Designing an antibody Fv against a FliN-like domain

An arginine on a helix, with acidic residues on the neighboring turns, marked this site on the FliN-like C-terminal domain-containing protein of Candidatus Curtissbacteria. All structures and binding outcomes described here were computed, not measured.

Target sequence: MVGKDREDFASGLEGMVRERTGAELADVRALTELDVTELIRDLDVTTNTLLQIERIPKEMRSQDVKGQHLFNCGKVTVLNSVLTLLGQEKVVQAITRRAEAIREDRRREPAVSNF

Starting antibody: VH: QVQLVQSGAEVKKPGSSVKVSCKASGGDLLFPLISWVRQAPGQGLEWMGWILAVADRTNYAQKFQGRVIITADESSNTAYMELNSLKSEDTAVYYCAKEEYFSDSLGNYYPVNALVIWGQGTMVTVSS VL: DIVLTQTPLSLPVSLGDQASISCRSSQSVVKRRGRYELHWYLQKPGQSPKLLIYKASNRASGVPDRFSGSGSGTDFTLKISRVEAEDLGVYFCSQPGKHYRITFGAGTKLELK

Here is the predicted structure of the unmutated complex.
Amino acid sequence: MVGKDREDFASGLEGMVRERTGAELADVRALTELDVTELIRDLDVTTNTLLQIERIPKEMRSQDVKGQHLFNCGKVTVLNSVLTLLGQEKVVQAITRRAEAIREDRRREPAVSNF
Amino acid sequence: QVQLVQSGAEVKKPGSSVKVSCKASGGDLLFPLISWVRQAPGQGLEWMGWILAVADRTNYAQKFQGRVIITADESSNTAYMELNSLKSEDTAVYYCAKEEYFSDSLGNYYPVNALVIWGQGTMVTVSS
Amino acid sequence: DIVLTQTPLSLPVSLGDQASISCRSSQSVVKRRGRYELHWYLQKPGQSPKLLIYKASNRASGVPDRFSGSGSGTDFTLKISRVEAEDLGVYFCSQPGKHYRITFGAGTKLELK
Repeated sequence: MVGKDREDFASGLEGMVRERTGAELADVRALTELDVTELIRDLDVTTNTLLQIERIPKEMRSQDVKGQHLFNCGKVTVLNSVLTLLGQEKVVQAITRRAEAIREDRRREPAVSNF
Repeated sequence: QVQLVQSGAEVKKPGSSVKVSCKASGGDLLFPLISWVRQAPGQGLEWMGWILAVADRTNYAQKFQGRVIITADESSNTAYMELNSLKSEDTAVYYCAKEEYFSDSLGNYYPVNALVIWGQGTMVTVSS
Repeated sequence: DIVLTQTPLSLPVSLGDQASISCRSSQSVVKRRGRYELHWYLQKPGQSPKLLIYKASNRASGVPDRFSGSGSGTDFTLKISRVEAEDLGVYFCSQPGKHYRITFGAGTKLELK
């Protein structure tokens, strides 16, 4: 059923683009070739990137770092939604639990080590 | 530091099956991909397939499709490769290998998409 | 799948020589985040392969700077500026492709004359 769910998802996106722009997608195949493995790996990469940014104290973050933080937060939100739609909620939960465990361990460190 | 420890050498008859284990320590097998690679004596490296254990998703090389089954058991932190219908040309050292994350000089964190951590190898001999 | 062709298959050297190994891909190697995903491994006798160079030109941890990688598209090169005894073994190029279906070159054996 994963392949069928991808086709339904891609078909909906194609219709939305046509409706909003009056144009056909130049490559519908690219939308129907969503690779669940690639999306899972991308969520893991994005989550680890956020964890690295979080090592920098909030007051020490440059404008570039703040922009990357915002971008990656948005990306996680979208990837969580897409992967849940594709039946991968258990994977999303596993990545989230792993990230929360890391954050919890960091909160148990003395505050001095964070600066 | 993650280490991969494989099961011991095996001697098999043609037509039988072999199941090689690969246990991770110092980290888990959920992420990233775990691959199985074999090497016949005096020959090069041959990728057999991967598993993304967290999602129970696999991808097999065409040559082994239908004969190879790659699985993982989260509770024991162990991956397995089973090769069925063994032939003498399946005599090889079988490796499990795992990718890892690297940081670049700009601080971005990403998988290298390469096999960083290798098991010690398991010799499988198929003889009549 | 992408075929990787290594030349030469055997490279006899004297210690201190410069060595150069070529890897040619049947199709352009996948590029992610601006970098070609072409990797080099070294397998010393009796050992598992070890990652040497990743993403065409980046040295793995602990790899001496006498090793360098270069190339783009379909043509990639590994160079060793001064061969030492611990550099002997078989060098493999490798790429994962879009679906992480890894292919390897046939290998180049670096050996003493």

Numbering runs sequentially along each chain. Antibody residues are labeled heavy-chain or light-chain, and unlabeled residues belong to the target. Each mutant was built from and compared with the template, meaning the best design so far.

1. With heavy-chain Gly107Leu and Tyr109Phe, both in CDR-H3, computed binding went up. The leucine reached Ile53 and Gln68, whereas glycine had made no lasting contact. The phenylalanine kept the tyrosine's contacts with Asn48 and Gln52 and lay against Val45 and Thr49, though a backbone hydrogen bond to Thr49 disappeared. Heavy-chain Leu106 also met Gln52 and Ile56. Broader nonpolar contact probably helped, and this mutant became the template.

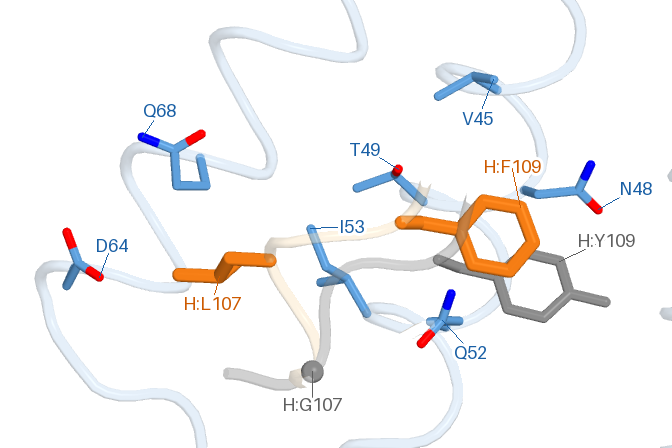
Heavy-chain Gly107Leu and Tyr109Phe near Asn48, Gln52, Ile53 and Gln68, with old side chains gray, new ones orange and target residues blue. These views use one predicted model apiece and draw its polar contacts as dashes; the description keeps to bonds found in a majority of the models.

2. Heavy-chain Ala53Pro, Glu100Asp and Pro111Tyr, together with light-chain Pro96Thr, outperformed the template in silico. Only heavy-chain position 111, in CDR-H3, touched the target steadily. Proline there had met just Val45, while tyrosine also rested against Arg41 and hydrogen-bonded to Asp44. A ring tipped with a hydroxyl seemed suited to this mixed surface, although its effect was not isolated. All four mutations were carried forward.

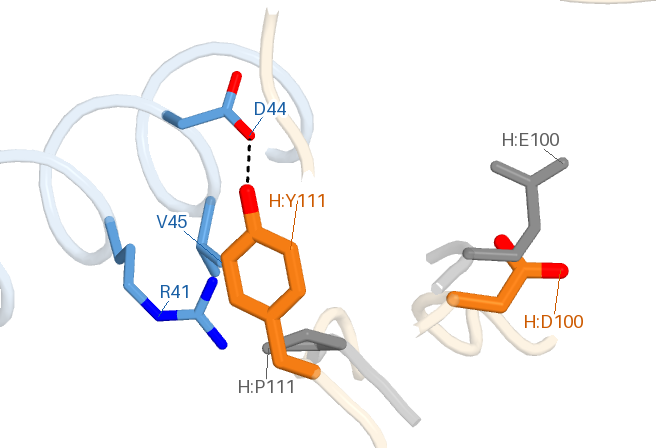
Heavy-chain Pro111Tyr and Glu100Asp, shown with Arg41, Asp44 and Val45.

3. Predicted binding was weaker with heavy-chain Phe31Asn (CDR-H1) and light-chain Tyr100Asn (CDR-L3). The phenylalanine had lain against Asp44, Ile95 and Arg98, but its replacement only grazed Asp44 and Asn48. The light-chain asparagine kept Arg41 while losing Thr37 and the hydrogen bond to Glu38, and the antibody shifted on the target. Small amides probably could not fill the space of the rings, and the template stayed.

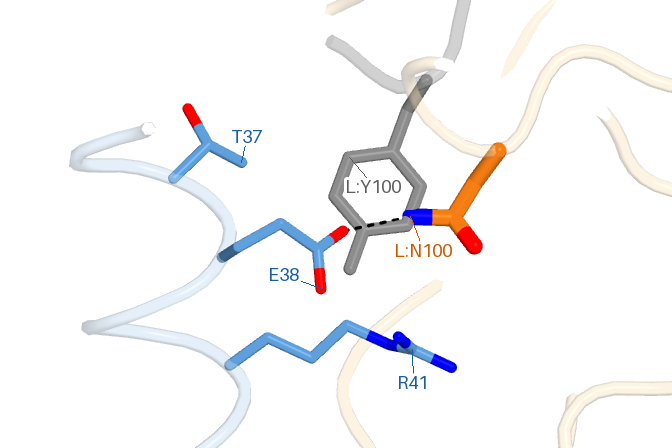
Light-chain Tyr100Asn beside Thr37, Glu38 and Arg41.

4. The mutant carrying heavy-chain Leu107Arg and light-chain Tyr100Arg scored about level with the template. The heavy-chain arginine kept Ile53, added Ile56 and Val65, formed a salt bridge with Asp64 and hydrogen-bonded to Gln68. The light-chain arginine paired with Glu38 but brought positive charge close to Arg41. Gains and repulsion may have canceled, and neither mutation was kept.

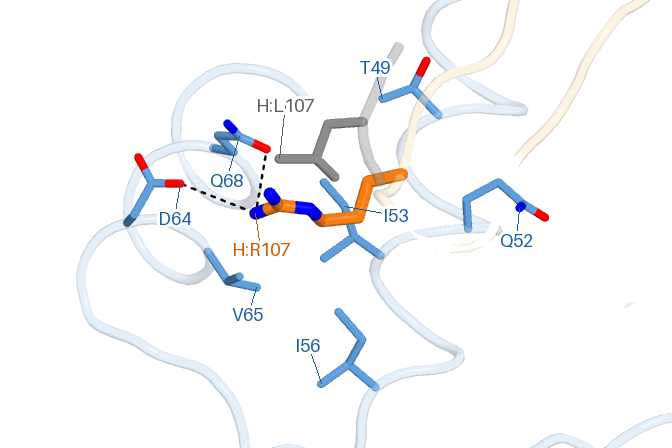
Heavy-chain Leu107Arg among Ile53, Ile56, Asp64, Val65 and Gln68.

5. Heavy-chain Phe109Ser and Tyr111Pro were computed to be strongly unfavorable. Serine gave up the ring's contacts with Asn48 and Gln52 and merely brushed Val45. Proline still met Arg41 and Val45 but could not hydrogen-bond to Asp44. Stripping both rings from CDR-H3 likely left this helix poorly covered.

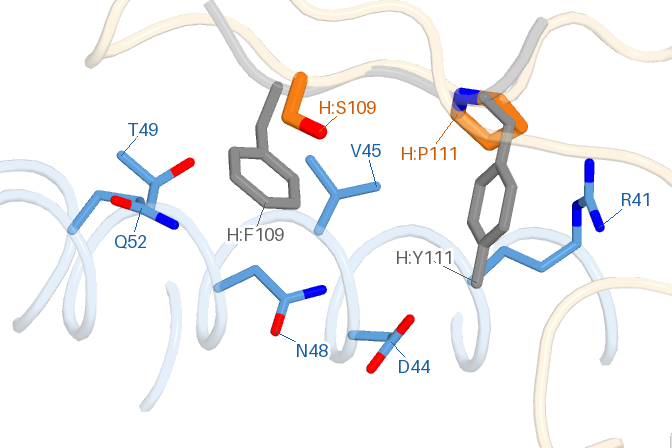
Heavy-chain Phe109Ser and Tyr111Pro along Arg41, Asp44, Val45, Asn48 and Gln52.

6. Computed binding fell sharply with heavy-chain Tyr110Arg and Tyr111Asp. The first mutation removed only a marginal contact with Val45. The second created a salt bridge with Arg41 but lost the tyrosine's contact with Val45 and its hydrogen bond to Asp44. An exposed ion pair competes with water and may have been a poor exchange for the ring.

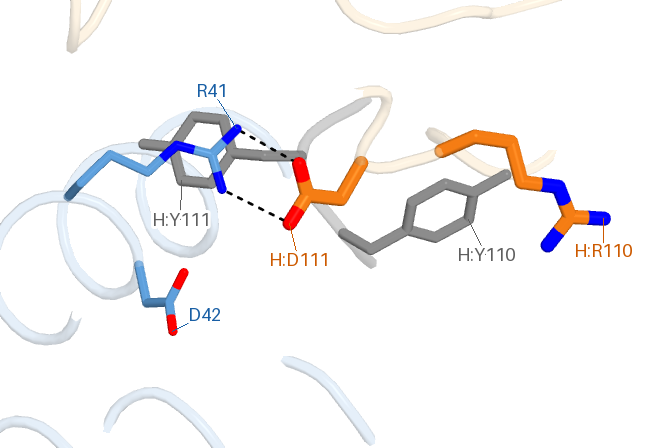
Heavy-chain Tyr110Arg and Tyr111Asp near Arg41 and Asp42, with the old antibody laid onto the new pose.

7. Heavy-chain Arg57Asn (CDR-H2) with Tyr111Glu scored far below the template. Asparagine preserved the hydrogen bond to Thr37 and traded Val36 for Glu33. Glutamate retained Val45 but lost Arg41 and Asp44. Like aspartate, it was probably a poor partner for the acidic Asp44, though the CDR-H2 change could also have contributed.

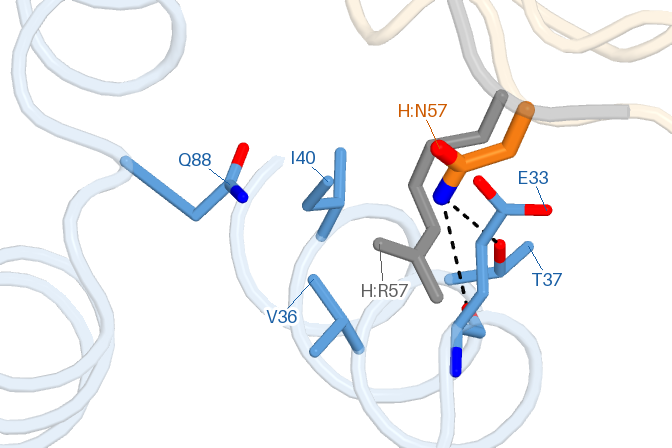
Heavy-chain Arg57Asn near Glu33, Val36 and Thr37.

8. A mutant combining heavy-chain Phe31Leu, Glu99Tyr, Ser103Gly and Phe109His underperformed in silico. Leucine held Ile95 and Arg98 but not Asp44. In CDR-H3, tyrosine replaced the glutamate's salt bridge to Arg41 with a faint touch, and histidine met Thr49 and Gln52 instead of Asn48 and Gln52. Neither serine nor glycine engaged the target. The lost salt bridge was one plausible cause among several.

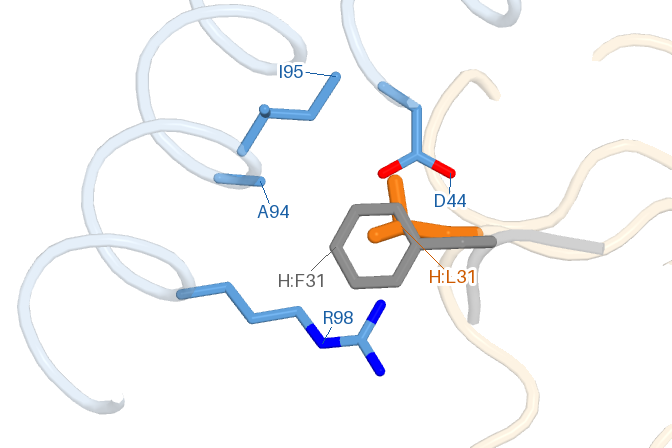
Heavy-chain Phe31Leu beside Asp44, Ala94, Ile95 and Arg98.

9. Heavy-chain Ser103Thr, Phe109Tyr, Tyr111Pro and Asn113Asp, all in CDR-H3, weakened predicted binding. The antibody shifted, and the new tyrosine kept Gln52, left Asn48 and made a backbone hydrogen bond to Gln68. Proline reached only Val45, and threonine made no steady contact. Aspartate, despite its opposite charge, scarcely met Arg41, to which asparagine had hydrogen-bonded. A looser hold around Arg41 and Asp44 may explain the decline.

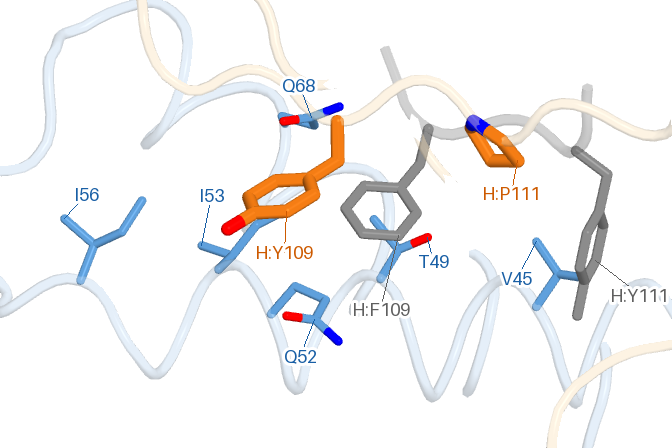
Heavy-chain Phe109Tyr and Tyr111Pro with Val45, Gln52 and Gln68, the old antibody laid onto the new pose.

10. For heavy-chain Leu52Ile (CDR-H2) and Tyr111Arg, predicted binding was much weaker. Isoleucine lost the leucine's contact with Ile40 and only skimmed Thr37. Arginine still covered Arg41 and Val45 and formed a salt bridge with Asp44, but its charge sat near that of Arg41. With opposite target charges so close together, either sign may have been awkward here, although each charged replacement came with another mutation.

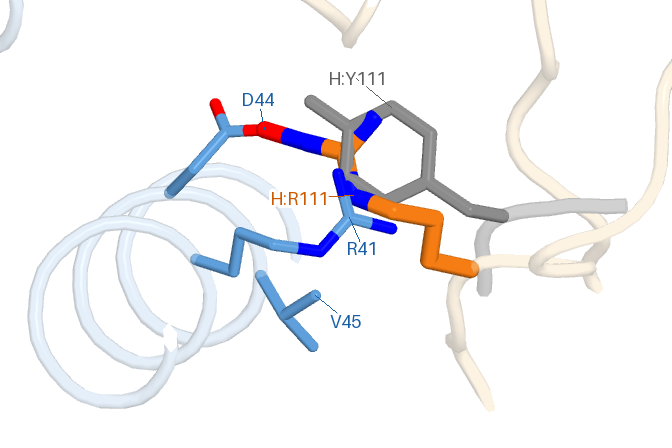
Heavy-chain Tyr111Arg facing Arg41, Asp44 and Val45.

11. Heavy-chain Pro32Tyr (CDR-H1) and Ser103Thr were computed to be favorable. Neither position contacted the target steadily before or after, so direct contacts did not explain the gain. Heavy-chain Tyr101 settled against Asp44 and Val45, while heavy-chain Leu107 moved from Ile53 and Gln68 to Gln52, suggesting a change in loop shape. This mutant became the template.

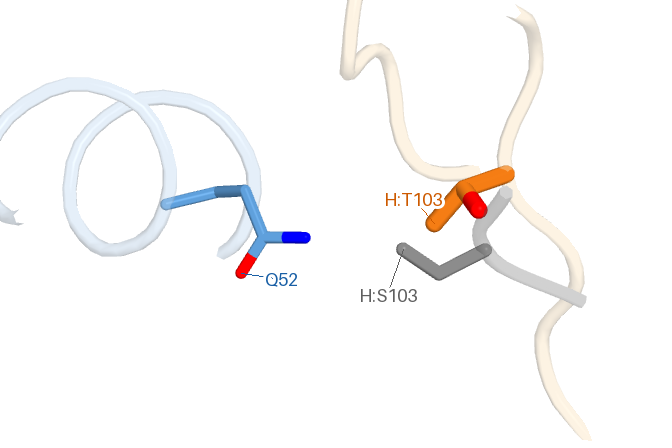
Heavy-chain Ser103Thr, shown with Gln52.

12. Computed binding went down with heavy-chain Phe31Tyr and Leu33Phe, both in CDR-H1. Tyrosine kept Ile95 and Arg98 and hydrogen-bonded to the Ala94 backbone, but left Asp44. Phenylalanine added Thr37 to the leucine's contact with Arg41, while heavy-chain Leu52 lost Ile40. The extra bulk may have disturbed the neighboring fit, and the pair was not kept.

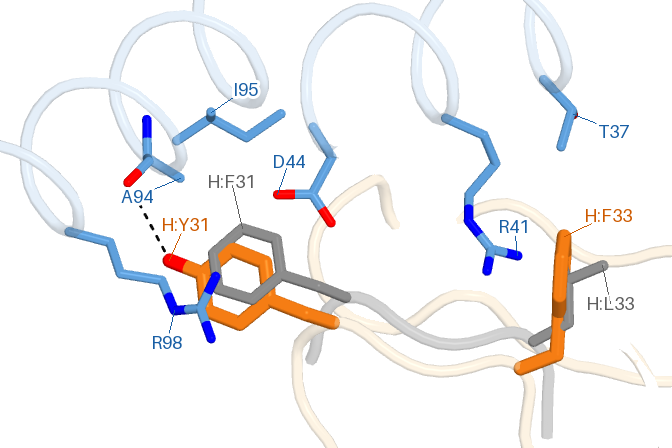
Heavy-chain Phe31Tyr and Leu33Phe with Thr37, Arg41, Asp44, Ala94, Ile95 and Arg98.

13. Heavy-chain Leu106Asn and Phe109Tyr, plus light-chain Arg32Ser and Arg33Asp in CDR-L1, left predicted binding essentially unchanged. Both heavy-chain positions kept their contacts, including backbone hydrogen bonds to Gln68 and Thr49, respectively. The light chain lost salt bridges to Glu38 and Asp42 but also shed a positive charge near Lys75. Those bridges may have been worth little, or their loss was offset. The template stayed.

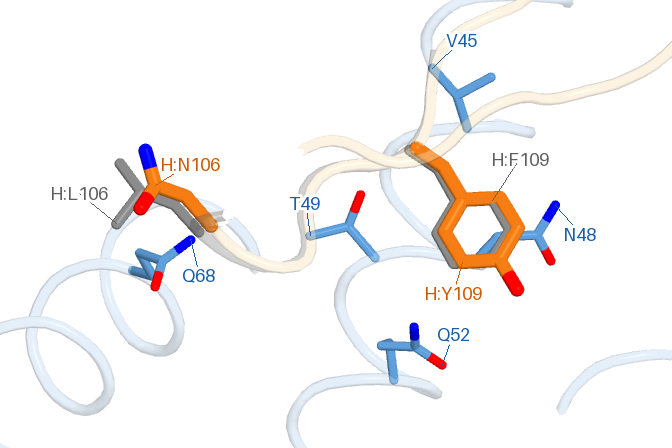
Heavy-chain Leu106Asn and Phe109Tyr near Val45, Asn48, Thr49, Gln52 and Gln68.

14. Heavy-chain Phe31Tyr, Leu33Phe and Leu107Ile with light-chain Tyr100His underperformed by a wide margin in silico. The CDR-H1 pair made the same contacts as in mutant 12, and Ile40 was again lost. Isoleucine met Ile53 and Gln68 instead of Gln52. Histidine left Thr37 and only brushed Glu38 and Arg41, while heavy-chain Tyr101 came away from Asp44. The two additional mutations appeared to deepen the loss, perhaps through the smaller light-chain ring.

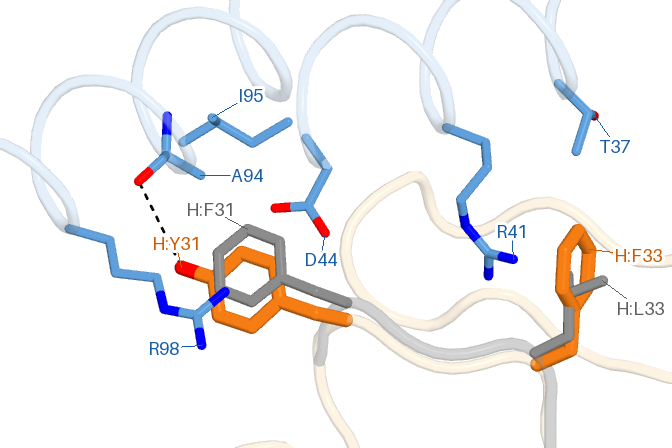
Heavy-chain Phe31Tyr and Leu33Phe, drawn with Thr37, Arg41, Asp44, Ile95 and Arg98.

Mutant 11 was the best design overall and scored far above the starting antibody, with a confidently predicted interface. It carried heavy-chain Pro32Tyr, Ala53Pro, Glu100Asp, Ser103Thr, Gly107Leu, Tyr109Phe and Pro111Tyr, plus light-chain Pro96Thr.

Final antibody: VH: QVQLVQSGAEVKKPGSSVKVSCKASGGDLLFYLISWVRQAPGQGLEWMGWILPVADRTNYAQKFQGRVIITADESSNTAYMELNSLKSEDTAVYYCAKEDYFTDSLLNFYYVNALVIWGQGTMVTVSS VL: DIVLTQTPLSLPVSLGDQASISCRSSQSVVKRRGRYELHWYLQKPGQSPKLLIYKASNRASGVPDRFSGSGSGTDFTLKISRVEAEDLGVYFCSQTGKHYRITFGAGTKLELK

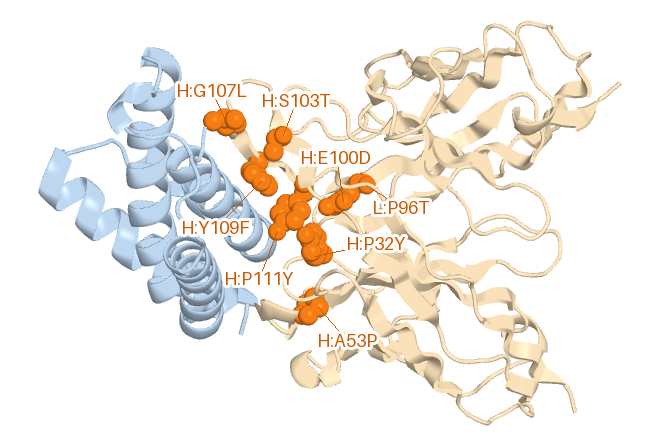
The whole final complex, with the target pale blue, the antibody pale orange and side chains that differ from the start as orange spheres.

The predictions favored covering the helix from Thr37 to Gln52 with aromatic rings, though no mutation was tested alone. The best designs had tyrosine at heavy-chain 111 across Arg41, Asp44 and Val45, phenylalanine at heavy-chain 109 (where tyrosine also seemed acceptable) against Asn48 and Gln52, and tyrosine at light-chain 100 over Thr37 and Glu38. Heavy-chain Glu99 and Asn113 gave Arg41 its polar partners, heavy-chain Tyr101 hydrogen-bonded to Asp44, and heavy-chain Phe31 and Leu52 supplied nonpolar contact to Ile95 and Ile40. Heavy-chain 107 appeared to suit a long side chain such as leucine or arginine, while the CDR-L1 salt bridges seemed less important. The predictions argued against charge or proline at heavy-chain 111, smaller replacements for the interface rings, and added bulk at heavy-chain 31 and 33 together.